The target is an HTH LytTR-type domain-containing protein from Butyricicoccus pullicaecorum, possibly a single domain of it: MKVLQKRIPAEAEEYAVLHLHAQDVATDRLVRYLEQEYFRAVRLLCRKGDQTVPVDCENVCCIETEGEVLRVCTMDDVLTLPERLYQVQRLLPQSFVQAARGVLVNLDRIECFEPLPNGLIRARLANQEYVYISRKYARELRERLKEGTL

The starting design is an 86-residue minibinder: GELERLARKLGNAFLAVFDRLFGDDDDDDSEESRAALAFLDSLSDEELEEYVEQFRRHPSVFARVFGGMNFVSPSFAYVILRSYRQ

Here is the predicted structure of the unmutated complex.
Amino acid sequence: MKVLQKRIPAEAEEYAVLHLHAQDVATDRLVRYLEQEYFRAVRLLCRKGDQTVPVDCENVCCIETEGEVLRVCTMDDVLTLPERLYQVQRLLPQSFVQAARGVLVNLDRIECFEPLPNGLIRARLANQEYVYISRKYARELRERLKEGTL
Amino acid sequence: GELERLARKLGNAFLAVFDRLFGDDDDDDSEESRAALAFLDSLSDEELEEYVEQFRRHPSVFARVFGGMNFVSPSFAYVILRSYRQ
Repeated sequence: MKVLQKRIPAEAEEYAVLHLHAQDVATDRLVRYLEQEYFRAVRLLCRKGDQTVPVDCENVCCIETEGEVLRVCTMDDVLTLPERLYQVQRLLPQSFVQAARGVLVNLDRIECFEPLPNGLIRARLANQEYVYISRKYARELRERLKEGTL
Repeated sequence: GELERLARKLGNAFLAVFDRLFGDDDDDDSEESRAALAFLDSLSDEELEEYVEQFRRHPSVFARVFGGMNFVSPSFAYVILRSYRQ
């Protein structure tokens, strides 16, 4: 694909025009990547032992509070991040929603939902980990969806 | 058109299944919810996959008809809709 780049003044609004023969799964993924600005998203500077590991948000399956740090579960690894959950959530794309107290999940990384006894829901993530979705946050997500429908 | 009508049917089905999975036991039994689930029940697995593919191919149309779908990916929608049939 031919790509044209133009440097514009800092005060000008950035935009993209995609000239595509068709819309399909691959081009829709590209459109969402641009709309969500994954290419601009702050890399999470996670830790593994003494090492700093930069992580692209699209590879994060879930983030949860674990004591004084965040546990960041990616497609490949489990890392830590010495930040508060609410501060990290502001830097994340809209695909990250709260699943439970102290737990964020990336909706784009859910493979299936498994209803459990007592109305609990277990989501299986692409890294084969599980996240339990609380009734409170399921209701909040449901209300968010209903507000967007007319 | 036909695409807008399909989008409304899929969006209603998505909400009905989502409400069944994530909602309390009240209000899940509306006539609109039952009609949406009946529509979903009428589909073969191949039809469901084809209809979600239309969502992938035309996300802006689906978003206009069903505004909450803007932050919901086609993959997430398929997972939700399939979960009712499984």

The site combines a target helix carrying A138, L141, R142 and L145 with strands carrying E111, F113 and I121, and a loop carrying L107 and D108. The binder approaches with F14, F18 and F22 on its helix 1, F71 in a loop, and F76, V79 and I80 on helix 5. Every structure and binding outcome here is a computed prediction, not a measurement. Each mutant is made from the running best, initially the starting design, and compared with it.

## Mutant 1: F14I

The F14I variant probably binds about as strongly as the start. Binder F14 rests against target L145, which the shorter isoleucine only grazes. Elsewhere, binder L15 meets target K146, and a backbone hydrogen bond from binder G68 is lost. The ring's contact appears dispensable in this setting. The running best is unchanged.

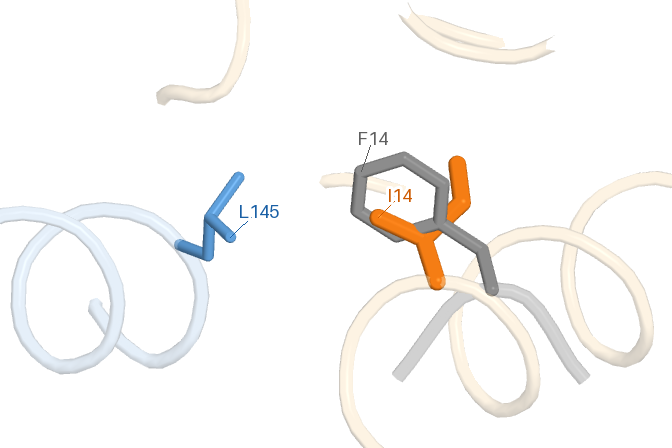
F14I beside target L145, with the old side chain in gray, the new one in orange and target residues in blue. Only one of the repeated predictions is pictured each time, with dashes for its possible hydrogen bonds; the text follows the consensus of the predictions, so the two can differ.

## Mutant 2: F71L, F76Y

With F71L and F76Y in place, the target is predicted to be engaged worse than by the running best. Binder F71 lies against target L141, R144 and L145, and binder F76 against target L107 and F113. The mutant cannot be placed reliably, so its contacts are unknown. Shrinking one ring and adding a hydroxyl to the other could both disturb this largely nonpolar packing. Neither swap is kept.

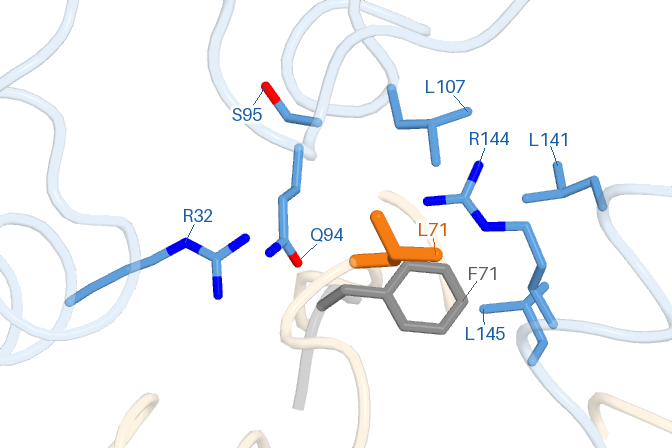
F71L in the binder loop, with target residues including L107, L141, R144 and L145.

## Mutant 3: F22M, A77L

Consider F22M with A77L. Relative to the running best, predicted affinity is neither raised nor lowered. Methionine keeps binder F22's contacts with target F113, I121 and A138, missing only I133, so a long, flexible hydrophobic chain seems an adequate substitute. Binder position 77 makes no lasting target contact with either side chain. The starting design remains the running best.

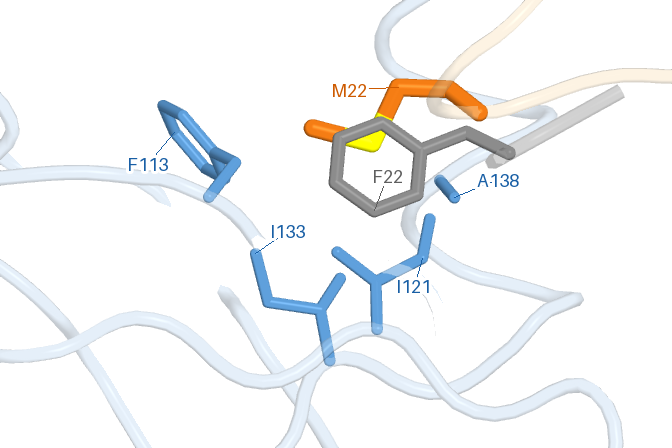
F22M among target F113, I121, I133 and A138.

## Mutant 4: R56M, V72E

The R56M, V72E variant is predicted to be a weaker binder than the running best. Binder R56 only brushes target D28, and binder V72 brushes target R32 and L145. No dependable pose emerges for the mutant. Removing a positive charge near an aspartate or putting a carboxylate near a leucine might be costly, but such light contacts explain little. Both swaps are dropped.

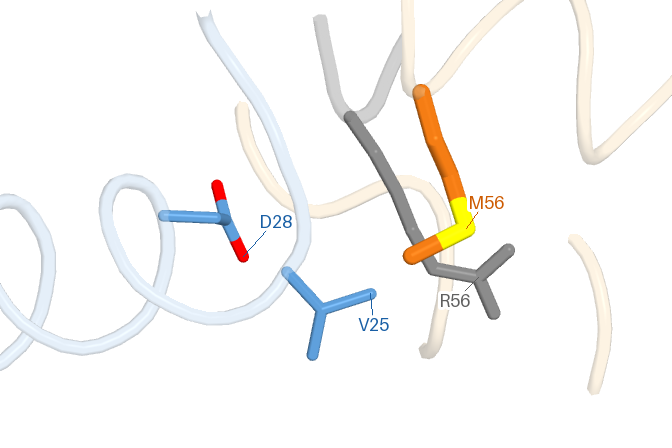
R56M near target V25 and D28.

## Mutant 5: D19N, D24Y, F71L

The D19N, D24Y, F71L variant probably binds about as strongly as the running best. Binder N19 still touches target R142 but lacks the aspartate's salt bridges to R142 and K146. Binder Y24 trades a salt bridge with target R139 for packing against A138, R139 and R142 and hydrogen bonds to the target backbone. Binder L71 retains target R144 but loses L141 and L145.

The tyrosine may compensate for these losses. Alternatively, leucine is tolerable at 71 and F76Y is the larger problem in mutant 2. Nothing is carried forward.

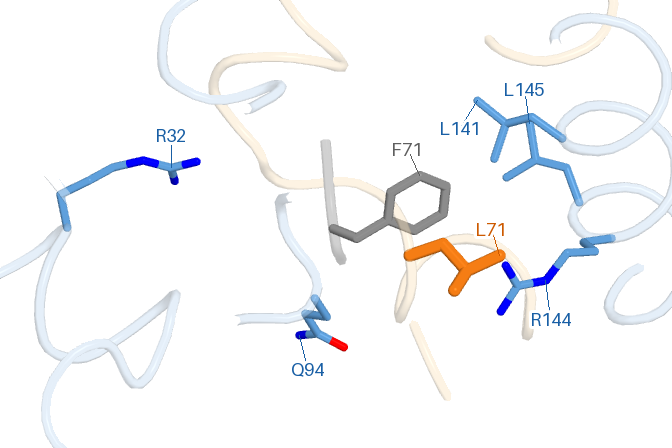
F71L with target R32, Q94, L141, R144 and L145.

## Mutant 6: V79A

With V79A in place, the target is predicted to be engaged far better than by the running best. Binder V79 presses on target E111, C112 and F113, whereas alanine's packing centres on F113. Meanwhile binder F22 reaches target L141, and binder M69 meets target L145 and G148, although binder G67 and G68 lose their backbone hydrogen bonds to G148.

This swap comes alone, so it earns the credit. A plausible reading is that branched valine holds helix 5 off the target strand, and a methyl group lets the surrounding interface settle. The V79A mutant becomes the running best.

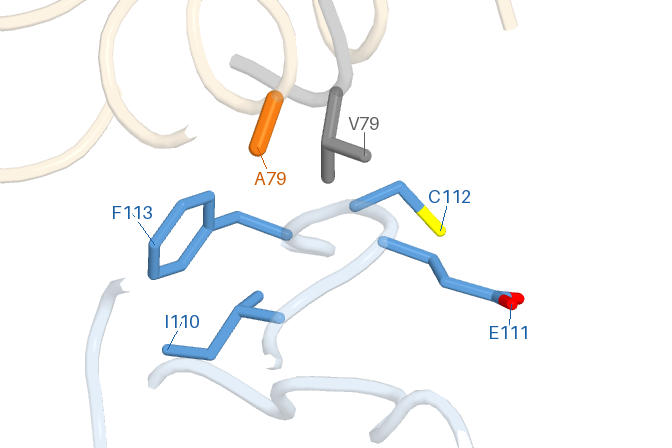
V79A against target I110, E111, C112 and F113.

## Mutant 7: F18Q, F22V, R82N

Consider F18Q, F22V and R82N together. Predicted affinity is sharply lowered, and the mutant has no trustworthy pose. Binder F18 covers target L141, R142 and L145, while binder F22 fills the space among target F113, I121, I133, A138 and L141. A polar glutamine and a short valine would probably leave these surfaces poorly covered. Removing binder R82's positive charge from beside target R124 does not rescue the combination, which is discarded.

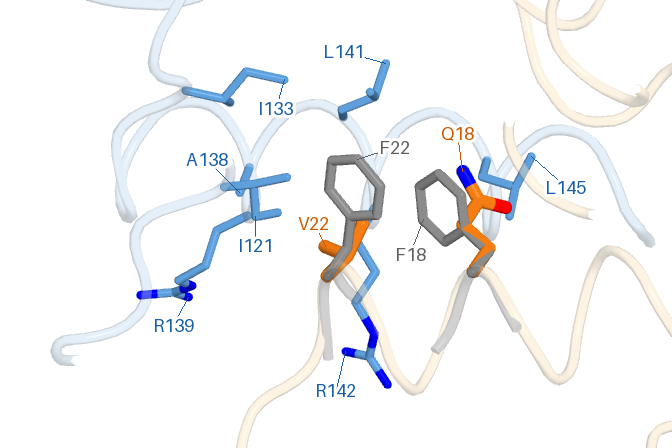
F22V and F18Q, laid onto the earlier design's pose, with target residues including I121, A138, L141 and L145.

## Mutant 8: F14L, D27S, E53A

The F14L, D27S, E53A variant is predicted to be a much weaker binder than the running best. Binder F14 touches target L145, binder D27 and E53 have no persistent target contacts, and the mutant's placement is uncertain. Since isoleucine is tolerated at 14 in the starting design, the contacts do not account for so large a loss. The swaps are set aside.

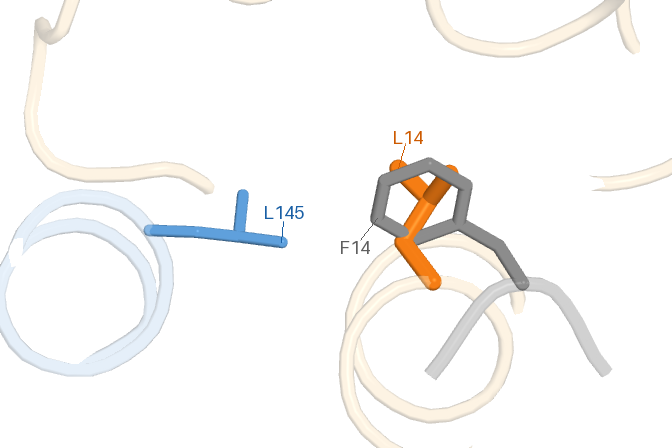
F14L next to target L145.

## Mutant 9: E53Y, F71V

The E53Y, F71V variant probably binds far less strongly. In the running best, binder F71 spans target L107, L141, R144 and L145. The mutant yields no reliable pose, but valine, shorter even than leucine, is unlikely to bridge that distance. Binder E53 also changes in mutant 8, so an indirect role for it remains possible. The running best stands.

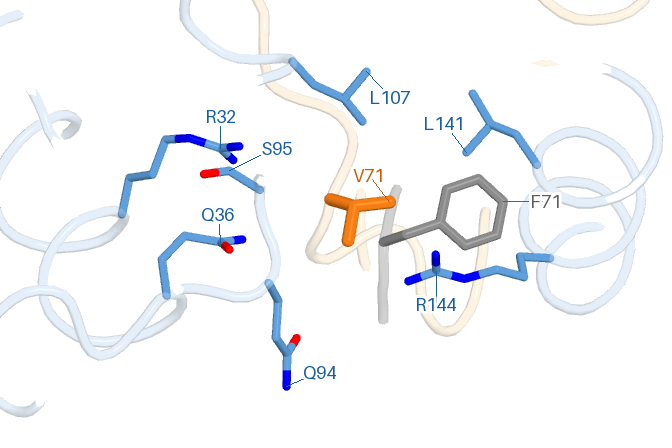
F71V with target residues including L107, L141 and R144.

## Mutant 10: F22M, A63N, N70G

With F22M, A63N and N70G in place, the target is predicted to be engaged about as well as by the running best. Binder M22 keeps target F113, I121 and A138, loses I133 and L141, and adds a backbone hydrogen bond to R135. Binder G70 exchanges asparagine's hydrogen bond with target Q94 for a backbone one with Q36. Binder N63 has no stable target contact. Methionine again looks serviceable, but the swaps are not kept.

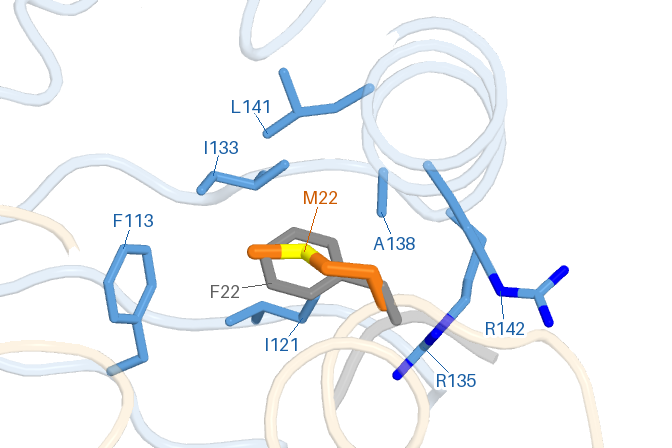
F22M with target residues including F113, I121, R135 and A138.

## Mutant 11: L21I, S75D

Consider L21I with S75D. Relative to the running best, predicted affinity is raised. Binder I21 preserves leucine's contacts with target F113 and P115 and adds I121, suggesting that its branching fits this hydrophobic patch better. Binder D75 lies against target D108, which serine only skims. Two neighbouring acids are not an obvious advantage, so isoleucine offers the easier explanation, though neither swap is tested alone. Both join V79A in the new running best.

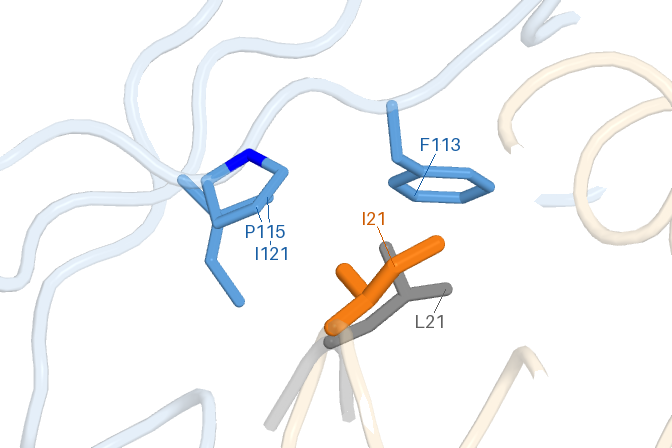
L21I against target F113, P115 and I121.

## Mutant 12: G68S, A79V

The G68S, A79V variant is predicted to be a weaker binder than the running best. Binder S68 grazes target K146 instead of G148 and T149. The restored V79 adds target I110 to alanine's current contacts with E111 and F113, but the binder shifts. Its F71 leaves target L107 and L141, and its F14 leaves target L145. A new salt bridge from binder R56 to target D28 evidently does not compensate. This fits crowding at 79, although G68S may contribute. Alanine and glycine stay.

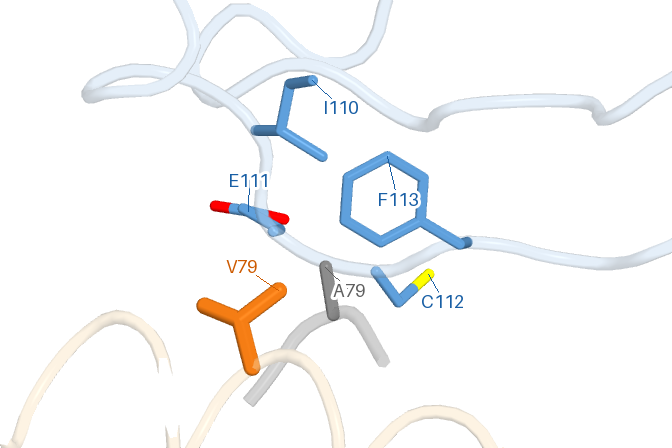
A79V against target I110, E111, C112 and F113.

## Mutant 13: F18L, R82K

The F18L, R82K variant probably binds far less strongly. Binder F18 lies across target R142 and L145, but leucine reaches only L145. Binder K82 has no regular target contact, where arginine sits close to target R124, and binder A79 loses target F113. The broad ring at 18 may be needed to cover the target helix. However, both mutants that change 18 also change 82, so the blame cannot be separated. Neither swap is kept.

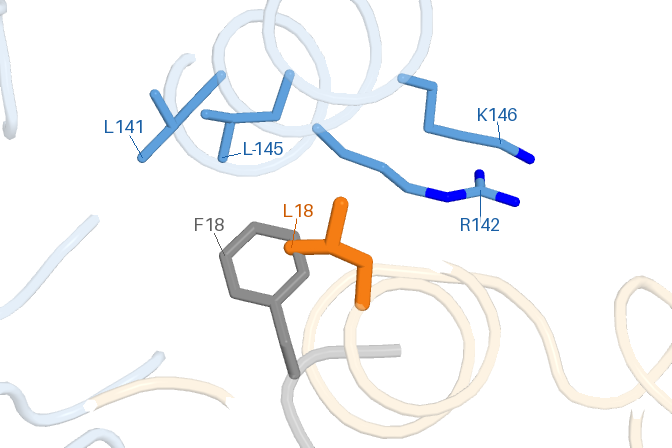
F18L with target L141, R142, L145 and K146.

## Mutant 14: I21F, M69I, I80M

With I21F, M69I and I80M in place, the target is predicted to be engaged far worse than by the running best. Binder F21 keeps target F113 and I121 but loses P115, and neighbouring F22 loses target L141. Binder I69 touches target G148 in place of L145 and T149, while binder M80 still meets target F113. All three replacements are hydrophobic, which suggests that shape and reach matter here. The running best is retained.

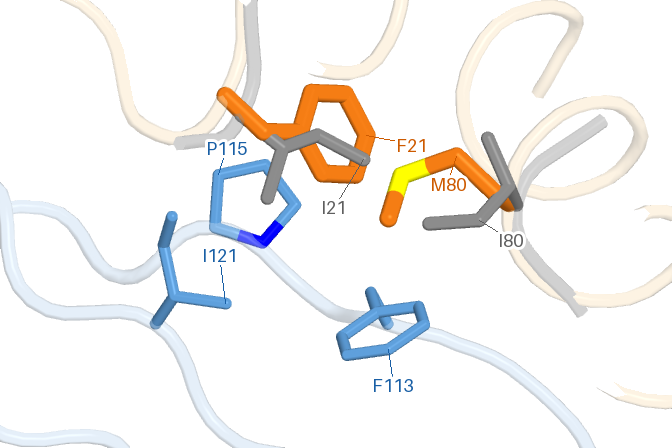
I21F and I80M around target F113, P115 and I121.

## Mutant 15: G1S, A63N, N70G

Consider G1S, A63N and N70G. Relative to the running best, predicted affinity is raised. Binder position 1 stays out of steady contact, binder N63 newly brushes target R32 and E35, and binder position 70 shifts its light touch from target R144 to Q36. These contacts do not explain the gain. Glycine may ease the loop beside binder F71, but the same swaps at 63 and 70 bring no net benefit in mutant 10, alongside F22M in an earlier design. All three are carried into the new running best.

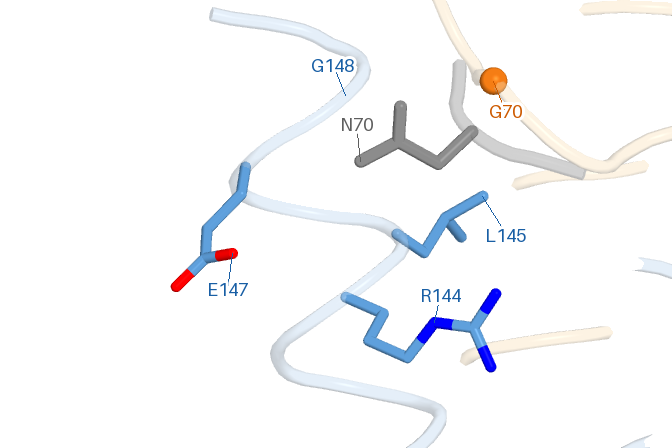
N70G near target R144, L145, E147 and G148.

## Mutant 16: F14L, F22L, A79N

The F14L, F22L, A79N variant is predicted to be a much weaker binder than the running best. Binder L14 still meets target L145, but the pose moves. Binder L22 abandons target F113, I121 and L141, lying instead against R135, A138 and R139. Binder N79 hydrogen-bonds to the backbone of target E111 and loses I110 and F113, while binder S73 and D75 part from target D108. Leucine may be too short for its pocket and asparagine too large for the strand. The swaps are dropped.

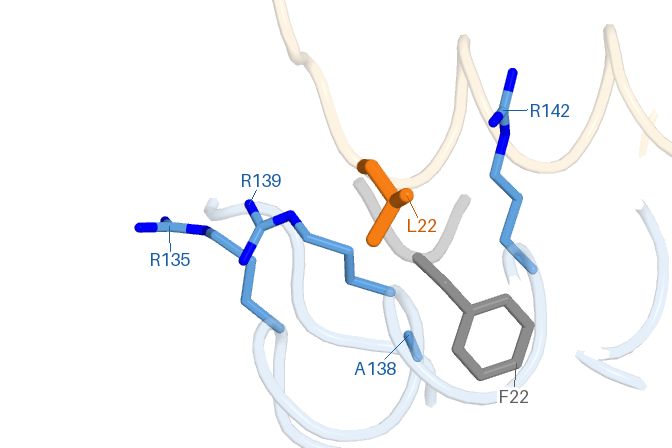
F22L, with the old binder laid onto the new pose, beside target R135, A138, R139 and R142.

## What this target wants

The best design overall is mutant 15, which carries G1S, L21I, A63N, N70G, S75D and V79A. It has a confidently modelled interface and is predicted to bind far better than the start.

Its sequence is: SELERLARKLGNAFLAVFDRIFGDDDDDDSEESRAALAFLDSLSDEELEEYVEQFRRHPSVFNRVFGGMGFVSPDFAYAILRSYRQ

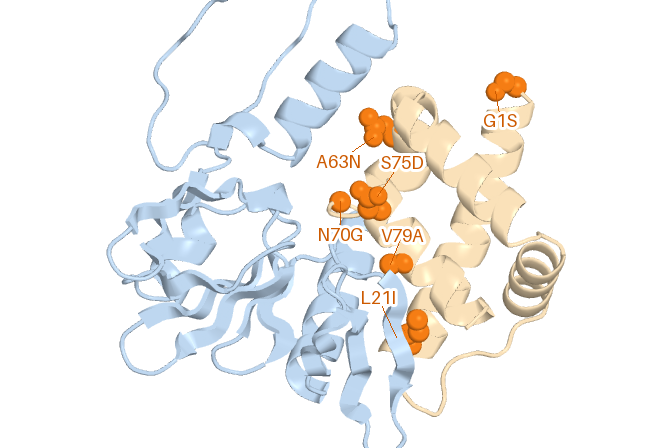
The whole final complex, with the target in pale blue, the binder in pale orange and side chains that differ from the start as orange spheres.

The predictions favor closely fitted hydrophobic coverage of two target surfaces. Binder F14, F18, M69 and F71 cover the helix around target L141 and L145. Binder I21, F22, F76, A79 and I80 surround target F113 and its neighbours. At the edges, binder S60, S73 and S83 hydrogen-bond to target D28, D108 and the F113 backbone, respectively.

The clearest preference is for a small side chain at binder position 79, with alanine favored over valine. Less certainly, because the swaps come in groups, the predictions favor isoleucine at 21 and phenylalanine at 18, 71 and 76. Position 22 suits phenylalanine or methionine. The changes to avoid are added bulk at 21 or 79, shorter branched chains at 22, and smaller or polar replacements at 18, all of which appear in mutants predicted to bind worse.